# Mutating a nanobody against a ribonuclease P protein

The target was the protein component of ribonuclease P from Flavobacteriaceae.

Target sequence: MNYRFPKEEKLKSKKCVELLFSEGAAVTKFPLRLVFIATDLPKNVPVQAGVSVAKRRFKKAVTRNHIKRLMREAYRLHKNEVFNRISTSYAFMFLYIGKQEPTFEEIDASMTRLLEKFIEKIDATNTLEN

Starting nanobody, numbered sequentially along the chain: QVQLVESGGGSVQAGGSLRLSCAASGVTSKISRMGWFRQAPGKQREFVAAINIKYGSTYYADSVKGRFTITRDNAKNTMYLQMDSLKPEDTAVYYCNATKFKRSWRVKQYWGQGTQVTVSS

A model of the two together, with the target as the first chain:
């Protein structure tokens, strides 16, 4: 099992991020939300993912960067549950929507359920589209 | 409408090789991704390998990296899975899959009927 979060898996395209927020779907498990869209990716990866923490909620960059590291750590530990199940490639953006600085345990539990919700949503949709 | 027909399955001894083929026919323009999934008895269908049609990029499940190679012949609308160094754990029905983007995050998927691969100890 590969638990790394390499550069190739990181979402960096501004155009892709804009498309995510204009046309994407979302699933939520407080304090996380996942916004996602199906898209071609040029790298040899099934998903490119980013994390976001709003400046309006957390003024200090140190605090925002800490939360982002926790989100990335939780993602890298659980992403293979998604990678083994998806039939197309996706762009992901994970949003921290909590009001307080979280623990890793809180982020990890939320990430686990959030990714399950994502799979449930795409499985339901794939059945309808088939 | 896309039809997918797999071939090349069979039985081999551990350490052997097989090559699977998946021929696509019908309305094949706008297929964005082709790939392989497999399902062993009593287990969920799992991803094996995929190739992106636009970029030619490939992705492999960790369990098959370095042993399996996915390729595509655009002229024949055919995808191949070269399976080397086969293990008993690779025993499964292998399904060819093709995906078209529909809208936003939604996709249309097409599946073949599957081909059996059996690897003996």
């Amino acid at each position: 099992m590969n638990y790394r979060f390499p550069k190739e898996e990181k979402l960096k395209s501004k155009k892709c991020v804009e498309l995510l927020f204009s046309e994407g779907a979302a699933v939520t498990k407080f304090p996380l939300r996942l916004v996602f869209i199906a898209t071609d990716l040029p790298k040899n990866v099934p998903v490119q993912a980013g994390v976001s923490v709003a400046k309006r909620r957390f003024k200090k960059a140190v605090t925002r960067n800490h939360i982002k590291r926790l989100m990335r750590e939780a993602y890298r530990l659980h992403k293979n549950e998604v990678f083994n199940r998806i039939s197309t490639s996706y762009a992901f953006m994970f949003l921290y929507i909590g009001k307080q600085e979280p623990t890793f345990e809180e982020i990890d539990a939320s990430m686990t359920r959030l990714l399950e919700k994502f799979i449930e949503k795409i499985d339901a949709t794939n059945t309808l589209e088939n | 409408q896309v039809q997918l027909v797999e071939s090349g399955g069979g039985s081999v001894q551990a350490g052997g090789s097989l090559r699977l083929s998946c021929a696509a026919s019908g309305v094949t323009s706008k297929i964005s991704r082709m790939g392989w999934f497999r399902q062993a008895p009593g287990k969920q269908r799992e991803f094996v390998a995929a190739i992106n049609i636009k970029y030619g990029s490939t992705y492999y499940a960790d369990s098959v990296k370095g042993r399996f190679t996915i390729t595509r012949d655009n002229a024949k609308n055919t995808m191949y899975l070269q399976m080397d160094s086969l293990k008993p754990e690779d025993t499964a029905v292998y399904y060819c899959n093709a995906t078209k983007f529909k809208r936003s995050w939604r996709v249309k998927q097409y599946w073949g009927q599957g081909t059996q691969v059996t690897v003996s100890s």

All structures and binding effects here were computed from a model's assessment of the interface, and none was measured.

## 1. N52W + Y55E

In the nanobody's CDR2, N52 hydrogen-bonded to target D40, while Y55 lay against the target loop of D40, L41 and P42. Computed binding fell sharply. The model could not place this candidate reliably. Tryptophan may have crowded the site, or glutamate may have been repelled by D40.

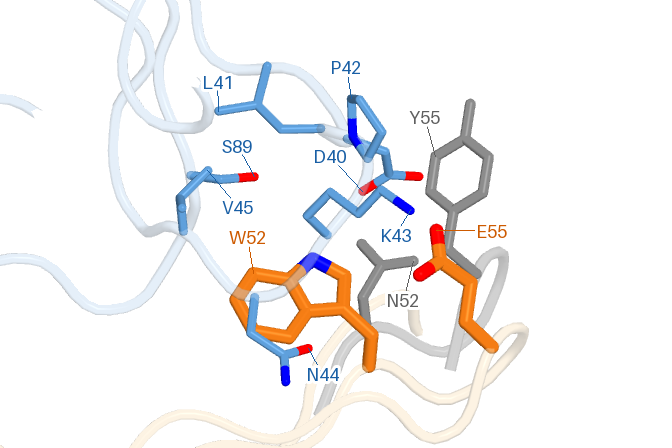
N52W + Y55E near target D40, L41 and P42, with old side chains gray, new ones orange and target residues blue. Each close-up shows one of several predicted models, with close polar atoms joined by dashes; the text goes by what most predictions agree on, which may be fewer bonds.

## 2. Y55E + V107F

The glutamate at 55 was now paired with a mutation in CDR3, where V107 rested on target T88. This candidate scored far below the parent sequence. Again no dependable pose emerged. Sharing Y55E with the first candidate made the negative charge a suspect, though phenylalanine's bulk could also have mattered.

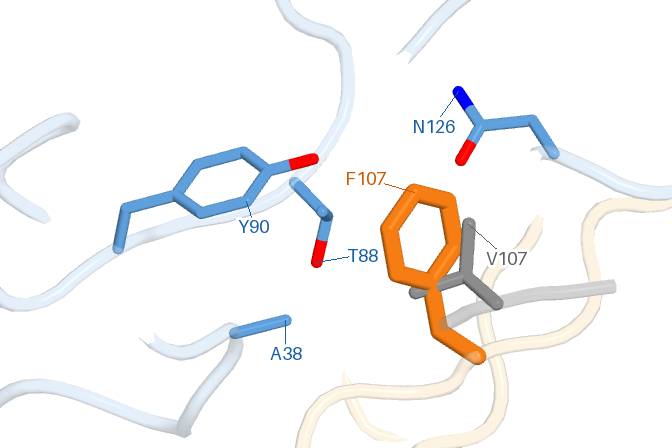
V107F beside target A38, T88, Y90 and N126.

## 3. Y55V + R106K

Valine replaced the ring covering target D40 to P42, and lysine replaced CDR3's R106, which touched target T125. The pair was predicted to bind much worse. V55 had no consistent contact, and K106 only grazed target N126. Nanobody N52, K54 and S57 also lost contacts with the D40 loop, suggesting that tyrosine had helped seat its neighbors.

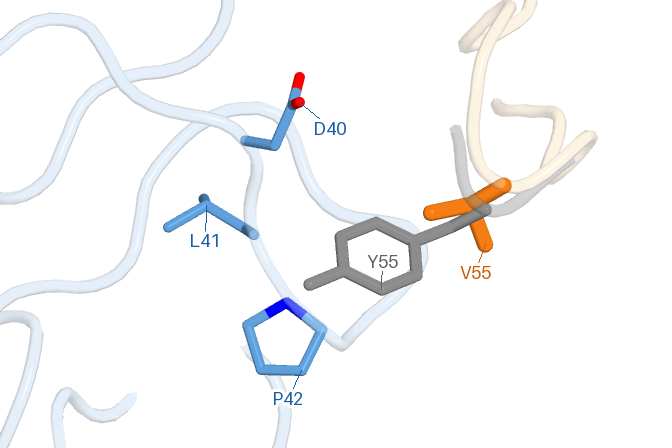
Y55V facing target D40, L41 and P42.

## 4. Y59I + W105K

CDR2's Y59 lay along target N44, V45 and P46, and CDR3's W105 met target A25, F36, K121 and T125. Computed binding dropped steeply, and the pose became uncertain. A charged lysine was probably a poor substitute for a broad ring on that largely nonpolar patch, although W105K was never tested alone.

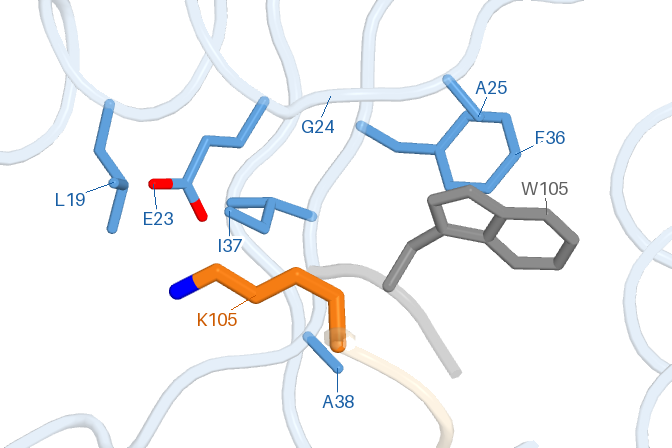
W105K, overlaid on the parent's pose, near target A25 and F36.

## 5. Y55L + K108N

Leucine took the tyrosine's place at the target's D40 loop, and asparagine replaced CDR3's K108, which hydrogen-bonded to the backbone of target E129 and N130. The candidate scored about level with the parent sequence and was not kept. L55 merely brushed target L41, and N108 brushed E129. The neighboring CDR2 contacts lost in candidate 3 vanished here too, so their loss alone could not explain that earlier drop.

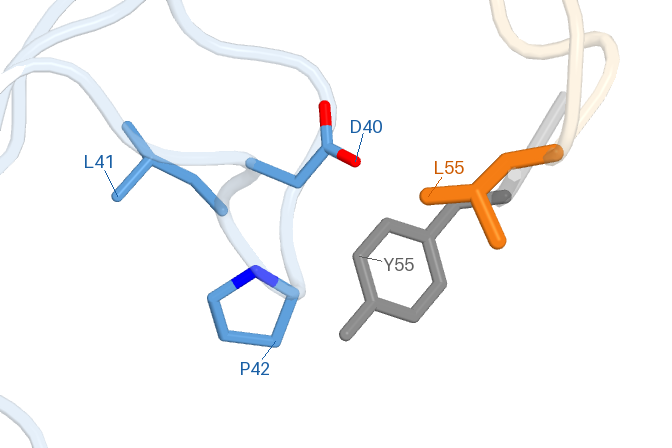
Y55L next to target D40, L41 and P42.

## 6. N52H + N97Q

N52 hydrogen-bonded to target D40, whereas N97, at the base of CDR3, had only a faint contact with target S87. Predicted binding was far worse. H52 kept the bond and also reached target N44, while Q97 stayed marginal. R33 in CDR1 gave up contacts with target S87 and T88 and bonded to N44, a rearrangement that may have been costly.

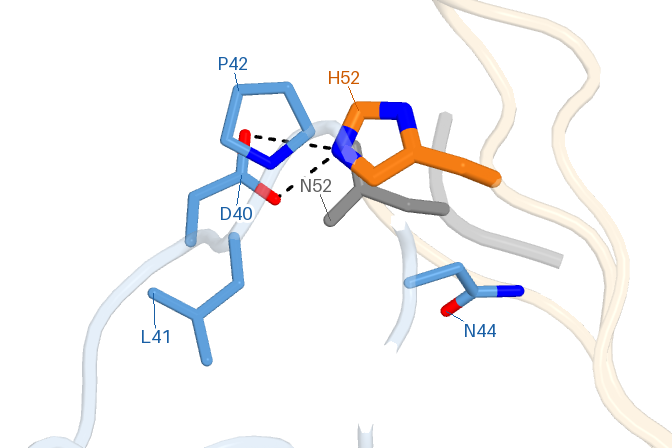
N52H among target D40, L41, P42 and N44.

## 7. F101I + S104G

In CDR3, F101 covered target A38, T39 and D40, and S104 hydrogen-bonded to the backbone of target E23. Computed binding went up, and this candidate became the parent sequence.

I101 retained target A38 and T39, while G104 bonded backbone to backbone with A38, on a strand. Nanobody Q109 also gained backbone bonds to target T127 and E129. The loop may have settled into a better fit, but neither mutation could be credited separately.

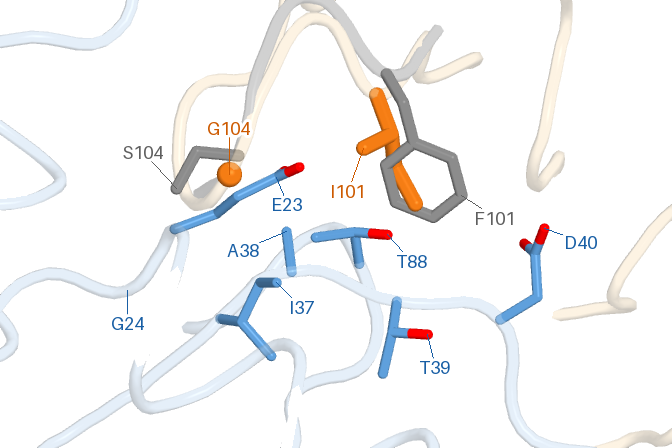
F101I + S104G near target E23, A38, T39 and D40.

## 8. S32T + T58K

CDR1's S32 hydrogen-bonded to target D40, and CDR2's T58 used its backbone to bond to target N44. Computed binding was essentially unchanged, so the parent sequence stayed. T32 only skimmed target D40 and T88. K58 preserved the bond to N44, plausibly because a backbone interaction depends little on the side chain.

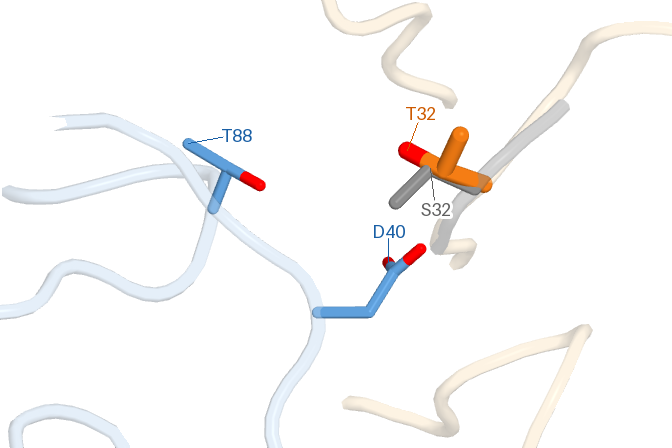
S32T near target D40 and T88.

## 9. S32W + T99Y

Aromatics replaced two small residues: S32, bonded to target D40, and CDR3's T99, which bonded to the backbone of target S87 and touched T88. The candidate was predicted to bind far worse. No trustworthy complex was found, perhaps because one or both rings lacked room.

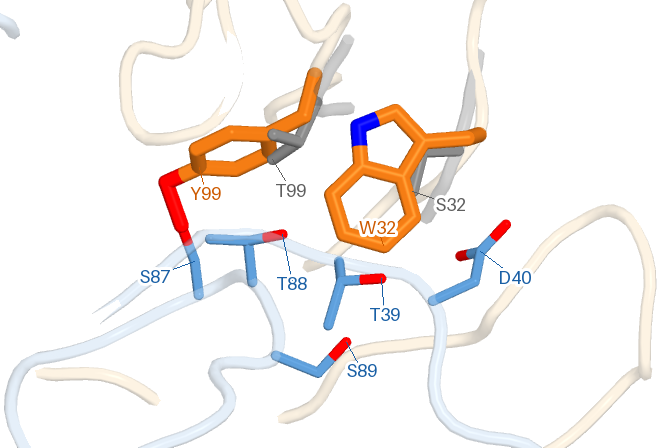
S32W + T99Y around target D40, S87 and T88.

## 10. I101R + V107Q

I101 sat against target A38 and T39, and V107 against target T88. Their polar replacements scored far below the parent sequence. Yet R101 formed a salt bridge with target D40, and Q107 hydrogen-bonded to target S87 and Y90. Nanobody Q109 and Y110 lost bonds near the target's C-terminus. Those losses, or the cost of burying polar groups, may have outweighed the gains.

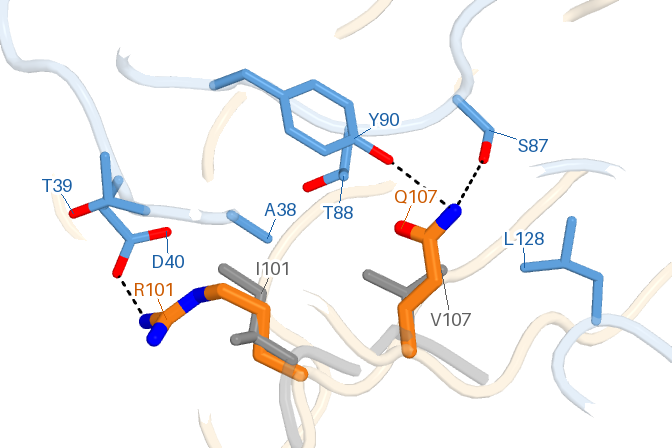
I101R + V107Q with target A38, D40, S87, T88 and Y90.

## 11. Y59V + G104W

Y59 now touched target V45, P46 and F83, while G104 made its backbone bond with target A38. Computed binding held roughly steady, and the mutations were not adopted. V59 retained V45 and P46. W104 kept the backbone bond and added contacts with target L19, E23 and I37. Glycine therefore seemed dispensable for that bond, though a gain at one site could have masked a loss at the other.

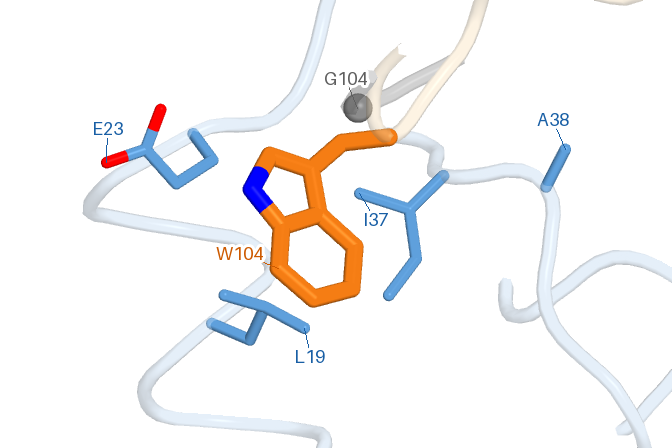
G104W alongside target L19, E23, I37 and A38.

## 12. T99L + V107I

Both original residues touched target T88, and T99 also bonded to the backbone of target S87. Computed binding went down a long way. L99 contacted S87 and T88 without the bond, and I107 met target N126 instead of T88. Framework residues F37 and F47 lost packing against target S87 and N84, respectively, suggesting that the extra bulk had shifted the nanobody.

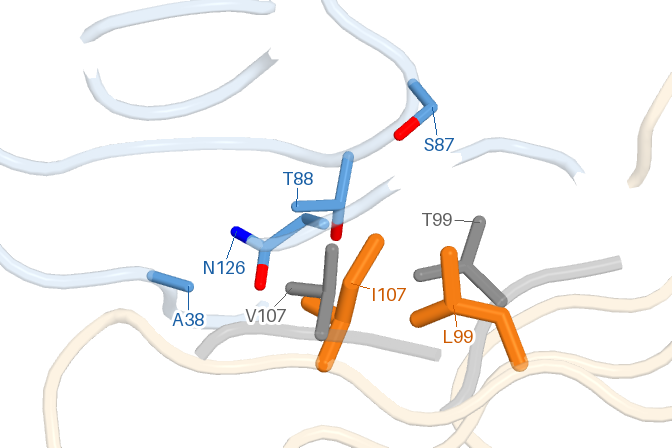
T99L + V107I near target S87, T88 and N126.

## 13. R103Y + Y110P

In CDR3, R103 had no stable target contact, while Y110 leaned on target E129 and hydrogen-bonded to it. This pair was predicted to bind much worse. The binding pose was unresolved, so contacts offered no explanation. Proline restricts the backbone and might have distorted the loop.

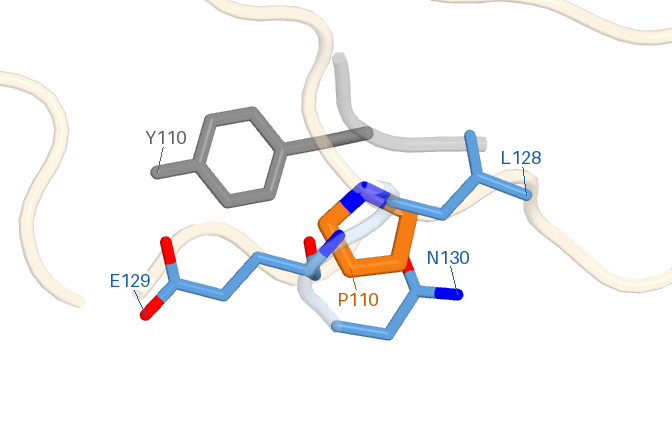
Y110P, overlaid on the parent's pose, beside target L128, E129 and N130.

## 14. T99A + Q109N

T99 bonded to the backbone of target S87 and touched T88. Farther along CDR3, Q109 bonded to S87 and made backbone bonds with target T127 and E129. The shorter pair scored above the parent sequence and replaced it.

A99 nestled against S87, and N109 kept a hydrogen bond to it. Nanobody R33 traded its bond to target T88 for one to I86, and F47 gained a bond to target N84. Smaller side chains may have allowed a closer fit here, even as bonds to T127 and E129 disappeared.

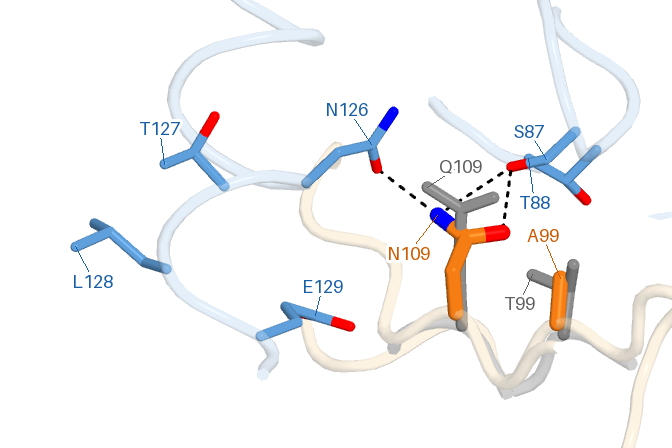
T99A + Q109N around target S87, T88, T127 and E129.

## 15. S32G + K54Q

Both S32 and CDR2's K54 engaged target D40, the serine through a hydrogen bond. Computed binding went down. G32 and Q54 hardly reached D40, and nanobody N52 and S57 lost contacts with the same loop. Removing both a hydroxyl and a positive charge probably left the aspartate less well complemented.

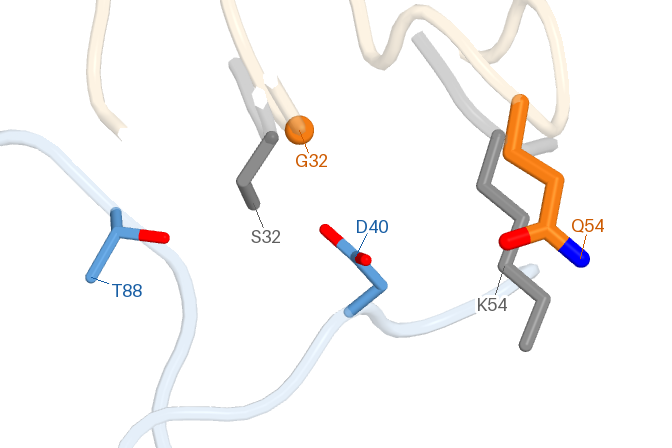
S32G + K54Q near target D40 and T88.

## 16. N52D + V107T

N52 hydrogen-bonded to target D40, and V107 rested against target T88. The candidate was predicted to bind worse. T107 kept its contact and added a bond to target N126. However, D52 put a negative charge beside D40, and nanobody S32 lost its bond there, making repulsion a likely contributor.

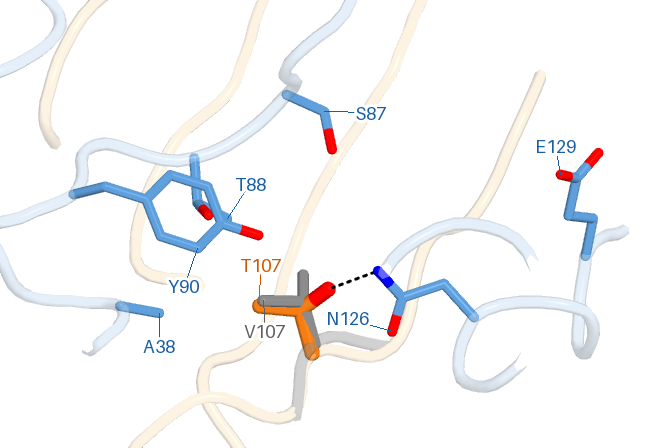
V107T with target S87, T88 and N126.

## 17. S32R + V107S

Arginine replaced the serine bonded to target D40, and serine replaced the valine on target T88. This candidate scored below the parent sequence. R32 made a salt bridge with D40, while S107 left T88 and bonded to target N126. Nanobody R33 lost its bond to target I86, and A99 lost touch with S87. The new polar contacts apparently did not repay a looser hold on that loop.

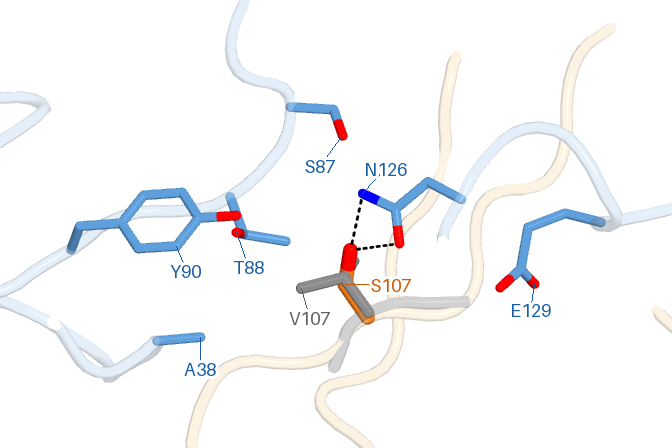
V107S near target S87, T88 and N126.

## What the predictions favor

The best design was candidate 14, carrying T99A + F101I + S104G + Q109N. It had a confidently modelled interface and was predicted to bind far better than the starting nanobody.

Final sequence: QVQLVESGGGSVQAGGSLRLSCAASGVTSKISRMGWFRQAPGKQREFVAAINIKYGSTYYADSVKGRFTITRDNAKNTMYLQMDSLKPEDTAVYYCNAAKIKRGWRVKNYWGQGTQVTVSS

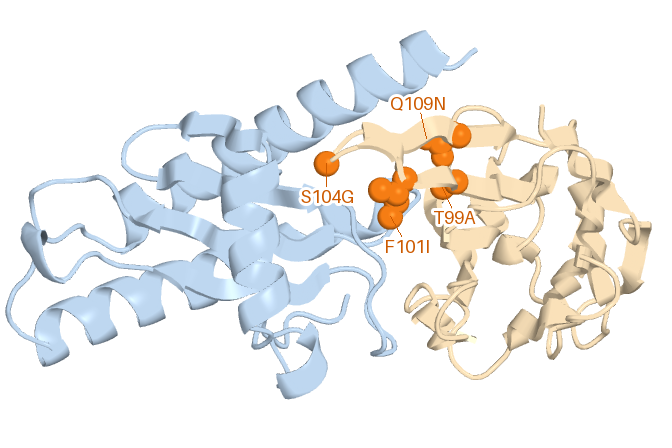
The final complex, with the target pale blue, the nanobody pale orange and mutated side chains as orange spheres.

Because mutations came in pairs, individual preferences remained inferences. Around target D40, the predictions favored compact hydrogen-bonding residues at nanobody positions 32 and 52, with K54 nearby. Y55 covered the adjoining loop, although a candidate with leucine there held level.

At target S87 and T88, the preferred combination was small A99, short polar N109 and nonpolar V107, supported by R33. Every candidate that replaced V107 scored lower. Elsewhere, nonpolar I101 met target A38 and T39, and aromatic W105 covered target A25 and F36. Backbone bonds linked nanobody F47 to target N84, position 58 to target N44, and position 104 to target A38, with the latter two tolerating other side chains.

The predictions argued against acidic residues facing target D40, bulk at nanobody 52 or 99, lysine at 105 and proline at 110. New salt bridges to D40 were not enough to raise computed binding when contacts elsewhere were lost.